Q: The target is methionyl-tRNA formyltransferase from Pseudomonas aeruginosa: MVEAIAGLVAGTLHGEVQDDALATYAHKLNKDEARLDWSRPAVELERQVRAFTPWPVCHTSLADAPLKVLGASLGQGSGAPGTILEASRDGLLVACGEGALRLTRLQVPGGKPLAFADLYNSRREQFATGQVLGQ

The starting minibinder is: HVDDKEYMQMNIRFRAAYDILQALKGTKYFKEVEKLYDEASVLNLEIWIIYEYLLKNPDDKKKFKKYKKYIKEMKKILEKMAEIYLEYEKNQ

A model of the two together, with the target as the first chain:
Amino acid sequence: MVEAIAGLVAGTLHGEVQDDALATYAHKLNKDEARLDWSRPAVELERQVRAFTPWPVCHTSLADAPLKVLGASLGQGSGAPGTILEASRDGLLVACGEGALRLTRLQVPGGKPLAFADLYNSRREQFATGQVLGQ
Amino acid sequence: HVDDKEYMQMNIRFRAAYDILQALKGTKYFKEVEKLYDEASVLNLEIWIIYEYLLKNPDDKKKFKKYKKYIKEMKKILEKMAEIYLEYEKNQ
């Protein structure tokens, strides 16, 4: 598996062999792997959001509803992991195990991906300071 | 027109490159592969933006050429990341 990953990434397999390897890799990905673990450092979560966008897309939850995370940047702040520290047009600032992550593009159930500024304008009460993601 | 298969496969390859980055954490190879990952992630975002634009504007030859150039650059970075991983594996 580990040696096959290098060939997959490098694209050194040919034709149907490469197509099949990519499809197999994609089918084996665990959707739990895309769940953001807020106890991790913000730097690591920011890397993960970049890697998983636009596929397969990181996700978390708020008030028992799923929430897809398509864009984020490093922010400043601290608090219990997953706690919303600030909600504004600039993003949804969330405490991590170390530092904070500013969520900038999200998708709520039944919606399309939106910049957080747009969600903030229409759903501000749903993203209140002190709420905890990932519960 | 953009090739959906090429783009989708590039996404999967970049996602798999993240696995290489994670596997090399704590090793002497991490700083170098992290730098390559950061470069690839910038290209990934730029490629995504151009790809989405080309879906709506399929006849824009300038943007298509830029897309193909960025895909080529991404492939080079991914090859370097894979080479570092193979070097790590050889020395275990």
């Amino acid at each position: 598996m580990v040696e096959a990953i290098a060939g997959l990434v490098a694209g050194t397999l040919h034709g149907e062999v490469q197509d099949d390897a990519l499809a197999t890799y994609a089918h084996k990905l665990n959707k739990d792997e895309a769940r953001l673990d807020w106890s991790r450092p913000a730097v690591e979560l920011e890397r993960q959001v970049r890697a998983f966008t636009p596929w397969p897309v990181c996700h978390t939850s708020l008030a028992d509803a799923p929430l897809k995370v398509l864009g984020a940047s490093l922010g400043q702040g601290s608090g219990a992991p997953g706690t919303i520290l600030e909600a504004s047009r600039d993003g949804l600032l969330v405490a991590c195990g170390e530092g904070a992550l500013r969520l900038t593009r999200l998708q709520v159930p039944g919606g399309k991906p939106l910049a957080f500024a747009d969600l903030y304008n229409s759903r501000r009460e749903q993203f209140a300071t002190g709420q905890v993601l990932g519960q | 027109h953009v090739d959906d298969k090429e783009y989708m496969q590039m996404n999967i390859r970049f996602r798999a490159a993240y696995d290489i980055l994670q596997a090399l954490k704590g090793t002497k190879y991490f700083k170098e592969v992290e730098k390559l990952y950061d470069e690839a992630s910038v290209l990934n975002l730029e490629i995504w933006i151009i790809y989405e634009y080309l879906l709506k504007n399929p006849d824009d030859k300038k943007k298509f050429k830029k897309y193909k150039k960025y895909i080529k650059e991404m492939k080079k970075i991914l090859e370097k990341m894979a080479e570092i991983y193979l070097e790590y594996e050889k020395n275990q």

A: All structures and binding effects here are computational predictions, with no experimental measurements behind them.

Q: Which way does binding move with Ala16→Pro + Asp19→Asn in the binder?

A: Sharply downward, by prediction, so the starting design remains the incumbent. Both positions lie in the binder's first helix, where Ala16 rests against target Tyr25 and Asp19 hydrogen-bonds to it. The variant cannot be reliably placed on the target. Proline disrupts helices and is the natural suspect, but this design does not separate the substitutions.

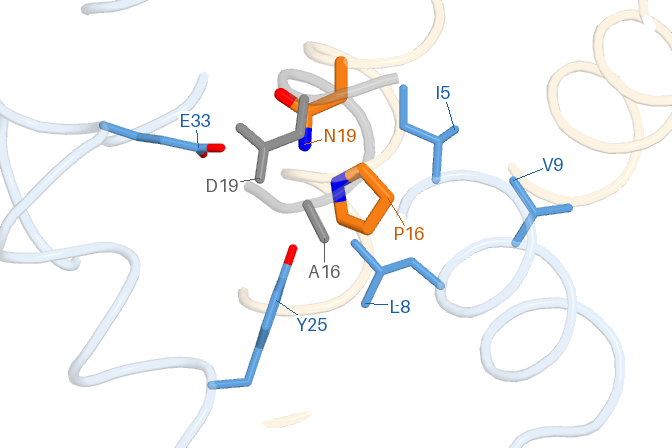
Ala16→Pro and Asp19→Asn near target Ile5, Tyr25 and Glu33, with old side chains gray, new ones orange and target residues blue. Only one of the repeated predictions is pictured each time, with dashes for its possible hydrogen bonds; the text counts only contacts that most of the models share.

Q: Does Ala17→Ile + Glu83→Lys make the binder bind better?

A: Yes, predicted binding goes up, and this becomes the incumbent. Position 17, in the first helix, touches target Val9 before and after; isoleucine may offer that nonpolar neighbor more surface. Position 83, in the third helix, has no lasting contact either way. Binder Tyr18 also gains a hydrogen bond to target Arg40. Neither substitution can take sole credit.

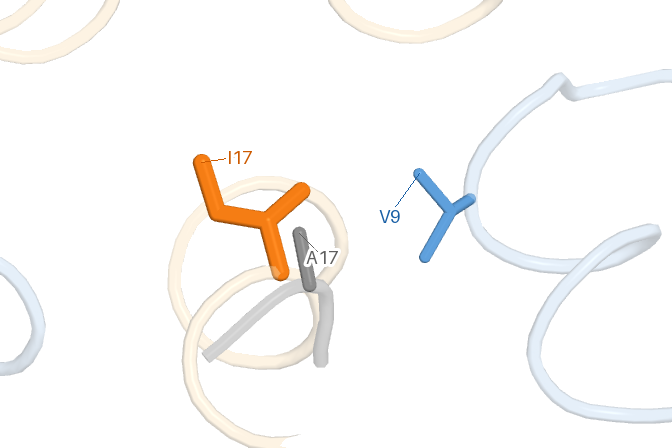
Ala17→Ile beside target Val9.

Q: Would Lys5→Arg + Arg15→Lys leave binding unaffected?

A: No, it is predicted to drop steeply, with no dependable bound structure. In the incumbent's first helix, Lys5 forms a salt bridge with target Asp19. Arg15 forms one with target Glu33, hydrogen-bonds to Tyr25 and lies against Leu29, Phe52, Trp55 and Pro56. Both charges are preserved, so shape may matter: lysine lacks arginine's flat, hydrogen-bonding tip. Either substitution could contribute.

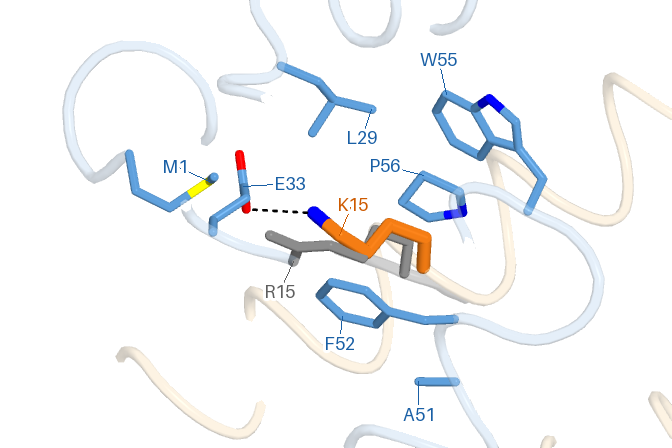
Arg15→Lys among target Leu29, Glu33, Phe52 and Trp55.

Q: Imagine the incumbent with only Asn11→Asp + Glu89→Ile. How would its affinity compare?

A: Predicted affinity is far lower, and no convincing complex emerges. Asn11, in the first helix, sits against target Pro54 and Trp55, while Glu89, in the third, has no persistent contact. A negative charge against those nonpolar rings could be costly, though the pairing leaves that uncertain.

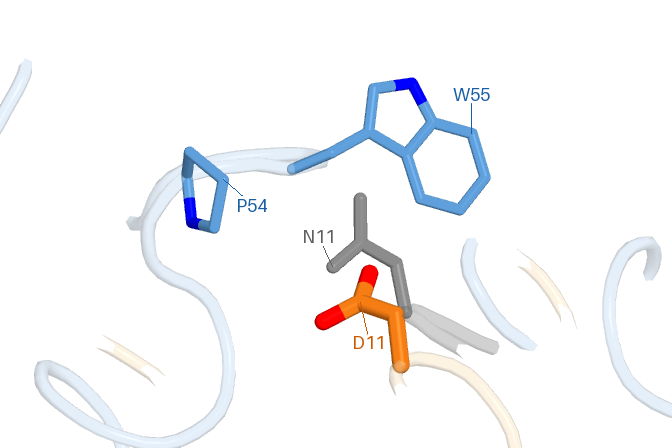
Asn11→Asp beside target Pro54 and Trp55.

Q: Is Ser41→Met + Glu79→Gln a stronger or weaker candidate?

A: Much weaker, the predictions suggest. In the second helix, methionine still touches target Arg50 but loses serine's hydrogen bond to it. In the third, position 79 moves from target Ala10 to Gly15. The binder shifts, losing the salt bridge between its Lys5 and target Asp19 and the contact between its Ile12 and target Tyr25. Methionine's bulk may be responsible, but it is not isolated.

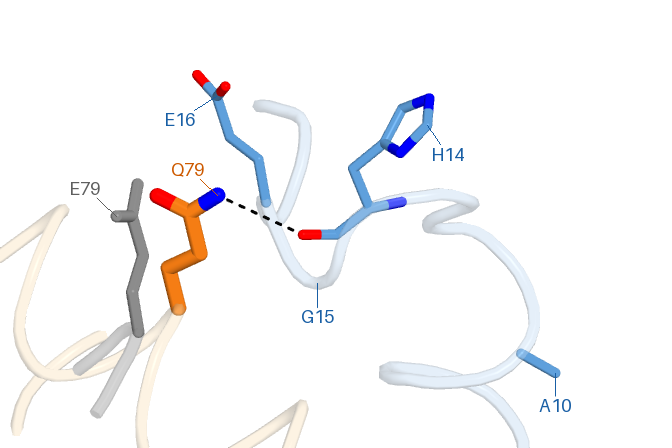
Glu79→Gln near target Ala10 and Gly15.

Q: What is the direction of any change with Ile12→Arg + Tyr18→His?

A: Predicted binding deteriorates badly, and the binder's placement becomes uncertain. Both residues belong to the first helix. Ile12 nestles among target Leu22, Tyr25, Ala26 and Trp55; Tyr18 covers target Gln48, Ala51 and Phe52 and hydrogen-bonds to Arg40. Arginine brings charge to a greasy patch, and histidine has less reach than tyrosine. Either could hurt.

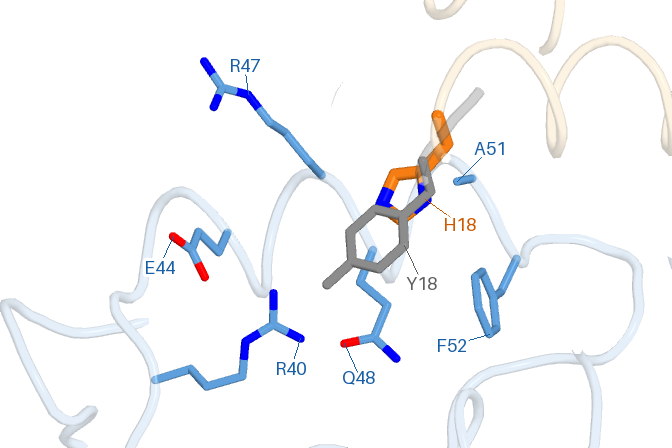
Tyr18→His near target Arg40, Gln48, Ala51 and Phe52.

Q: Does Ile12→Ser + Ile20→Lys improve binding?

A: No, it is predicted to bind far worse, without a trustworthy bound arrangement. Serine is too small and polar to replace Ile12 in that patch, and lysine adds charge where Ile20, further along the helix, meets target Val9. Lost hydrophobic contact is a plausible cause at either site.

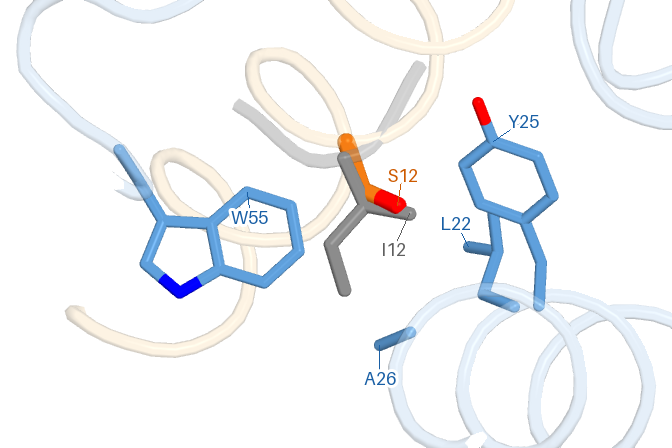
Ile12→Ser, laid onto the earlier design's pose, among target Leu22, Tyr25, Ala26 and Trp55.

Q: Is it true that Ile12→Leu + Tyr85→Leu would leave binding alone?

A: No, the predicted drop is large. Leu12 keeps isoleucine's partners, and Leu85, in the third helix, adds target Val2 and Ala6 to tyrosine's contact with Ile5. However, binder Asn11 and Arg15 both lose touch with target Trp55. Altered side-chain shape may unsettle the fit, but the contacts do not readily explain so large a loss.

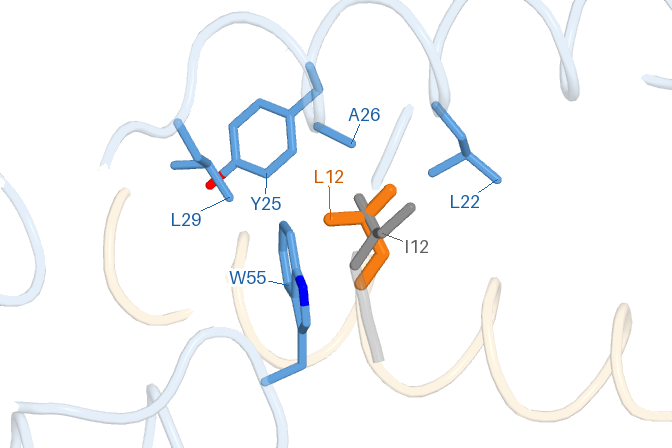
Ile12→Leu among target Leu22, Tyr25, Ala26 and Trp55.

Q: How would a version differing only by Phe64→Tyr compare in affinity?

A: Predicted affinity is roughly unchanged, and the incumbent stays. This third-helix position makes no lasting target contact with either residue, so the added hydroxyl presumably has nothing to engage.

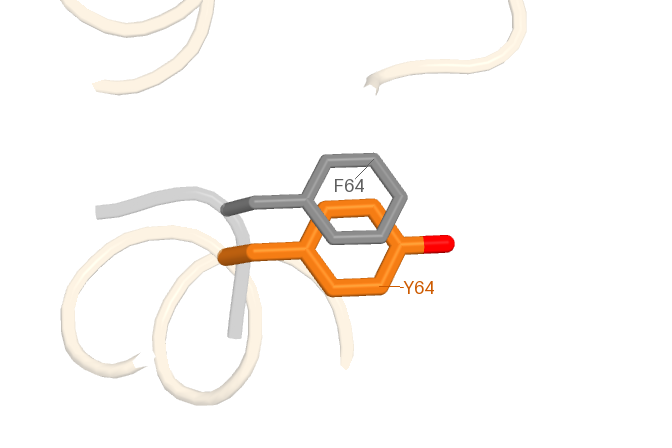
Phe64→Tyr, with no target residue close enough to be drawn.

Q: Would Asp38→Gln + Tyr85→Ile be stronger or weaker?

A: Far weaker, it seems from the prediction. Neutral glutamine loses the salt bridge from second-helix Asp38 to target Arg50, and position 85 trades target Ile5 for Ala6. Binder Asp19 also ends up near target Glu33, a like charge. The missing salt bridge is a reasonable explanation, although both designs replacing Tyr85 fare poorly.

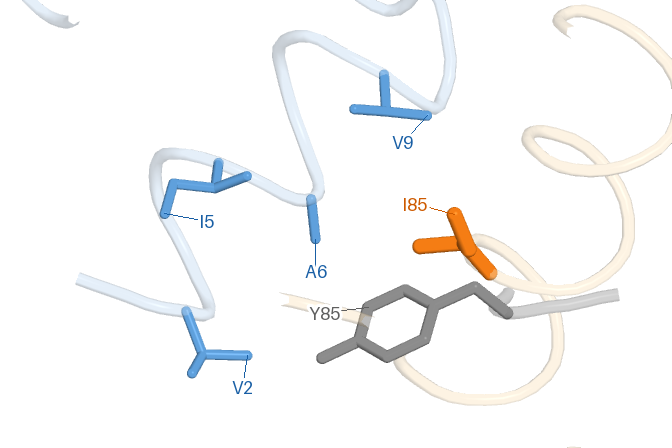
Tyr85→Ile near target Val2, Ile5, Ala6 and Val9.

Q: Which direction does binding take with Tyr37→Phe + Ser41→Ala?

A: Upward, by prediction, and this is the new incumbent. Both second-helix substitutions remove a hydroxyl. Phe37 still lies against target Arg47, Arg50 and Ala51, without tyrosine's hydrogen bonds to the backbone of Arg47 and Ala51. Ala41 still touches Arg50, without serine's hydrogen bond. Elsewhere, binder Leu21 reaches target Arg47 and binder Arg13 hydrogen-bonds to target Gln18. A snug nonpolar fit may matter more here than the lost bonds, though the credit cannot be divided.

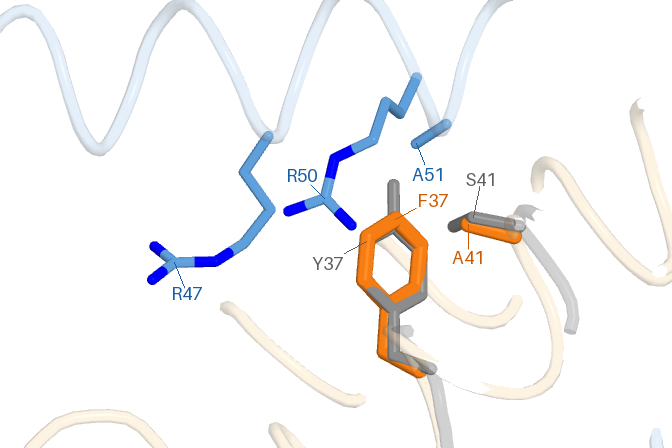
Tyr37→Phe and Ser41→Ala against target Arg47, Arg50 and Ala51.

Q: Does Arg15→Phe make it bind better?

A: No, predicted binding is worse. Phenylalanine keeps target Leu29 and Phe52 and touches Tyr25, but gives up Trp55, Pro56 and the salt bridge to Glu33. Together with the earlier lysine design, this suggests the site wants both arginine's charge and its shape.

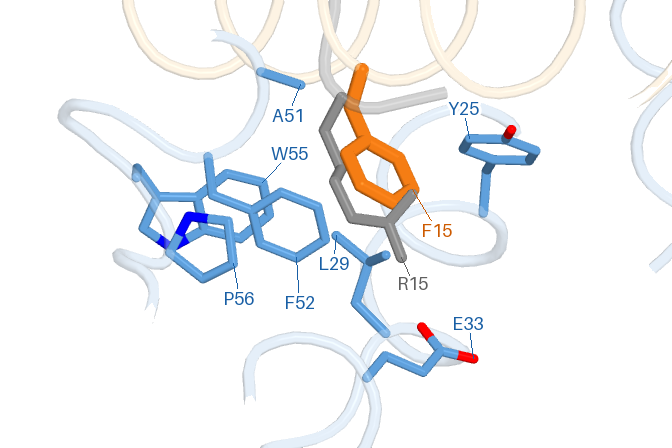
Arg15→Phe among target Tyr25, Leu29, Glu33, Phe52 and Trp55.

Q: Would Ala16→Pro by itself leave binding unaffected?

A: No, predicted binding collapses. Alanine sits against target Tyr25, whereas the proline variant finds no credible placement. Proline lacks the backbone NH a helix needs and probably distorts this central stretch. That could also account for the first design's result.

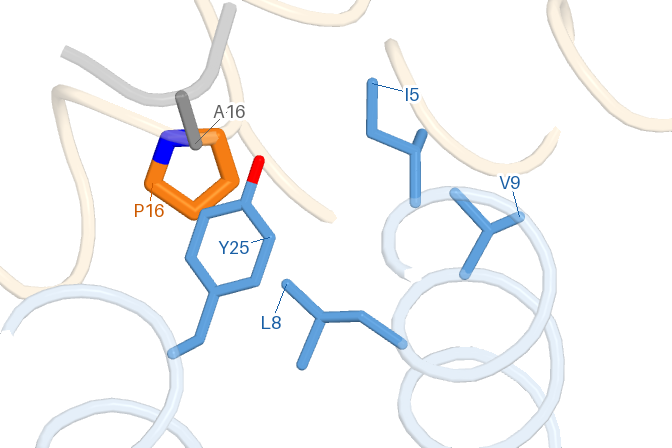
Ala16→Pro near target Ile5, Leu8, Val9 and Tyr25.

Q: Suppose the only difference is Ala41→Arg. How does affinity compare?

A: It is predicted to be far lower, with no well-defined complex. Ala41 touches target Arg50, so arginine would put bulk and positive charge against another positive charge. Since the methionine design also fares poorly, while serine and alanine are accommodated, limited room is a likely factor.

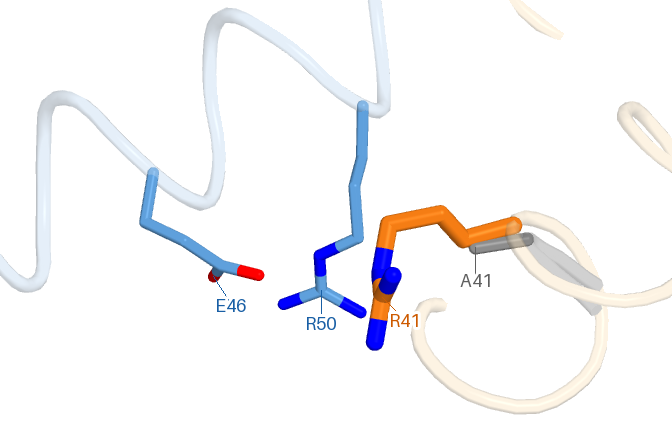
Ala41→Arg, laid onto the earlier design's pose, near target Glu46 and Arg50.

Q: Is Arg13→Glu + Leu78→Phe a stronger or weaker candidate?

A: Neither; it is predicted to be about equivalent, so the incumbent stays. In the first helix, Glu13 touches target Leu22 but loses arginine's hydrogen bonds to Gln18 and the Leu8 backbone. In the third, position 78 moves from target Val9 to Leu8. Both sites may be tolerant, or the effects may cancel.

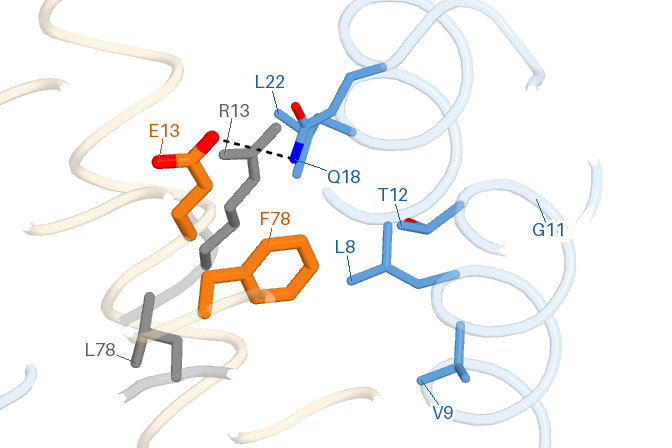
Arg13→Glu and Leu78→Phe near target Leu8, Val9, Gln18 and Leu22.

Q: Which way does Gln9→Met move binding?

A: Predicted binding improves, making this the incumbent. In the first helix, glutamine hydrogen-bonds to target Asp19 and touches Leu22. Methionine gives up that bond but lies along Asp19, Leu22 and Ala23, and binder Lys75 gains a backbone hydrogen bond with target Gln18. A flexible nonpolar chain apparently suits this surface better than an amide.

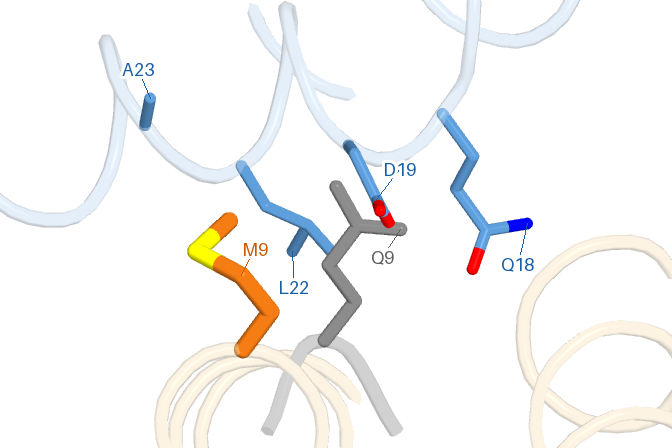
Gln9→Met beside target Asp19, Leu22 and Ala23.

Q: Does Asn11→Arg + Asp19→Leu give better binding?

A: No, it is predicted to bind worse. Position 11 still touches target Trp55, but Leu19 reaches target Leu29 in place of Ile5 and Tyr25, losing the hydrogen bond to Tyr25. Binder Met8 and Ile12 also lose contact with Trp55. The missing bond or crowding by arginine could be responsible.

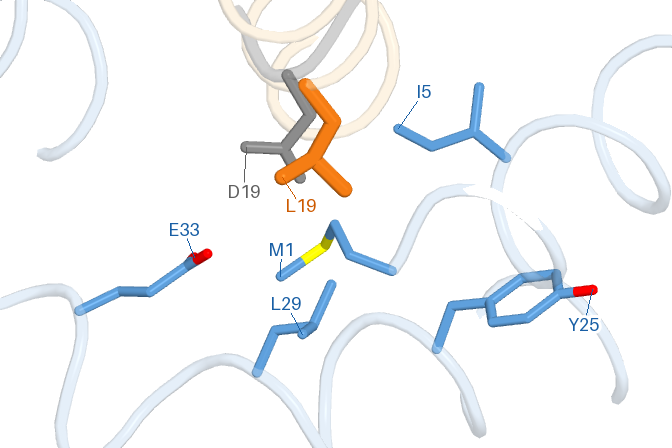
Asp19→Leu near target Ile5, Tyr25, Leu29 and Glu33.

Q: Which design is best overall?

A: The one carrying Gln9→Met + Ala17→Ile + Tyr37→Phe + Ser41→Ala + Glu83→Lys. It is predicted to bind far better than the start, with a confidently modelled interface.

Its sequence is: HVDDKEYMMMNIRFRAIYDILQALKGTKYFKEVEKLFDEAAVLNLEIWIIYEYLLKNPDDKKKFKKYKKYIKEMKKILEKMAKIYLEYEKNQ

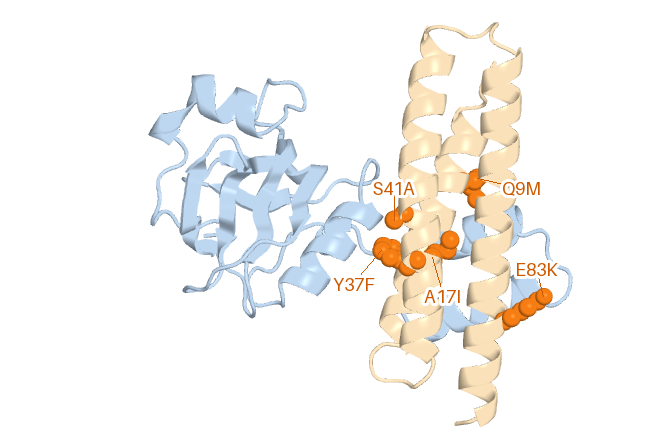
The whole final complex, with the target pale blue, the binder pale orange and side chains that differ from the start as orange spheres.

Q: What does this target want from a binder?

A: The predictions favor an intact first helix with flexible, nonpolar Met9 against target Leu22 and Ala23, and Arg15 lying against target Leu29 and Phe52 while pairing with Glu33. Single substitutions support both. They also favor keeping hydrophobic Ile12 by target Leu22 and Trp55, aromatic Tyr18 over Ala51 and Phe52, and Asp19 hydrogen-bonded to Tyr25, though that evidence comes from paired substitutions.

In the second helix, the favored arrangement is an aromatic ring at 37, a small residue at 41, and acidic Glu34 and Asp38 facing target Arg47 and Arg50. In the third, Tyr85 covers target Ile5 and Val9. Ile17 and Lys83 are favored as a pair, although Ile17 has no steady contact in the final model.

The predictions argue against proline at 16, replacing Arg15 and bulk at 41, and more tentatively against polar residues at 12, a charge at 11 or neutralizing Asp38. Hydrogen bonds at 9, 37 and 41 appear dispensable when nonpolar contact remains and the side chain fits.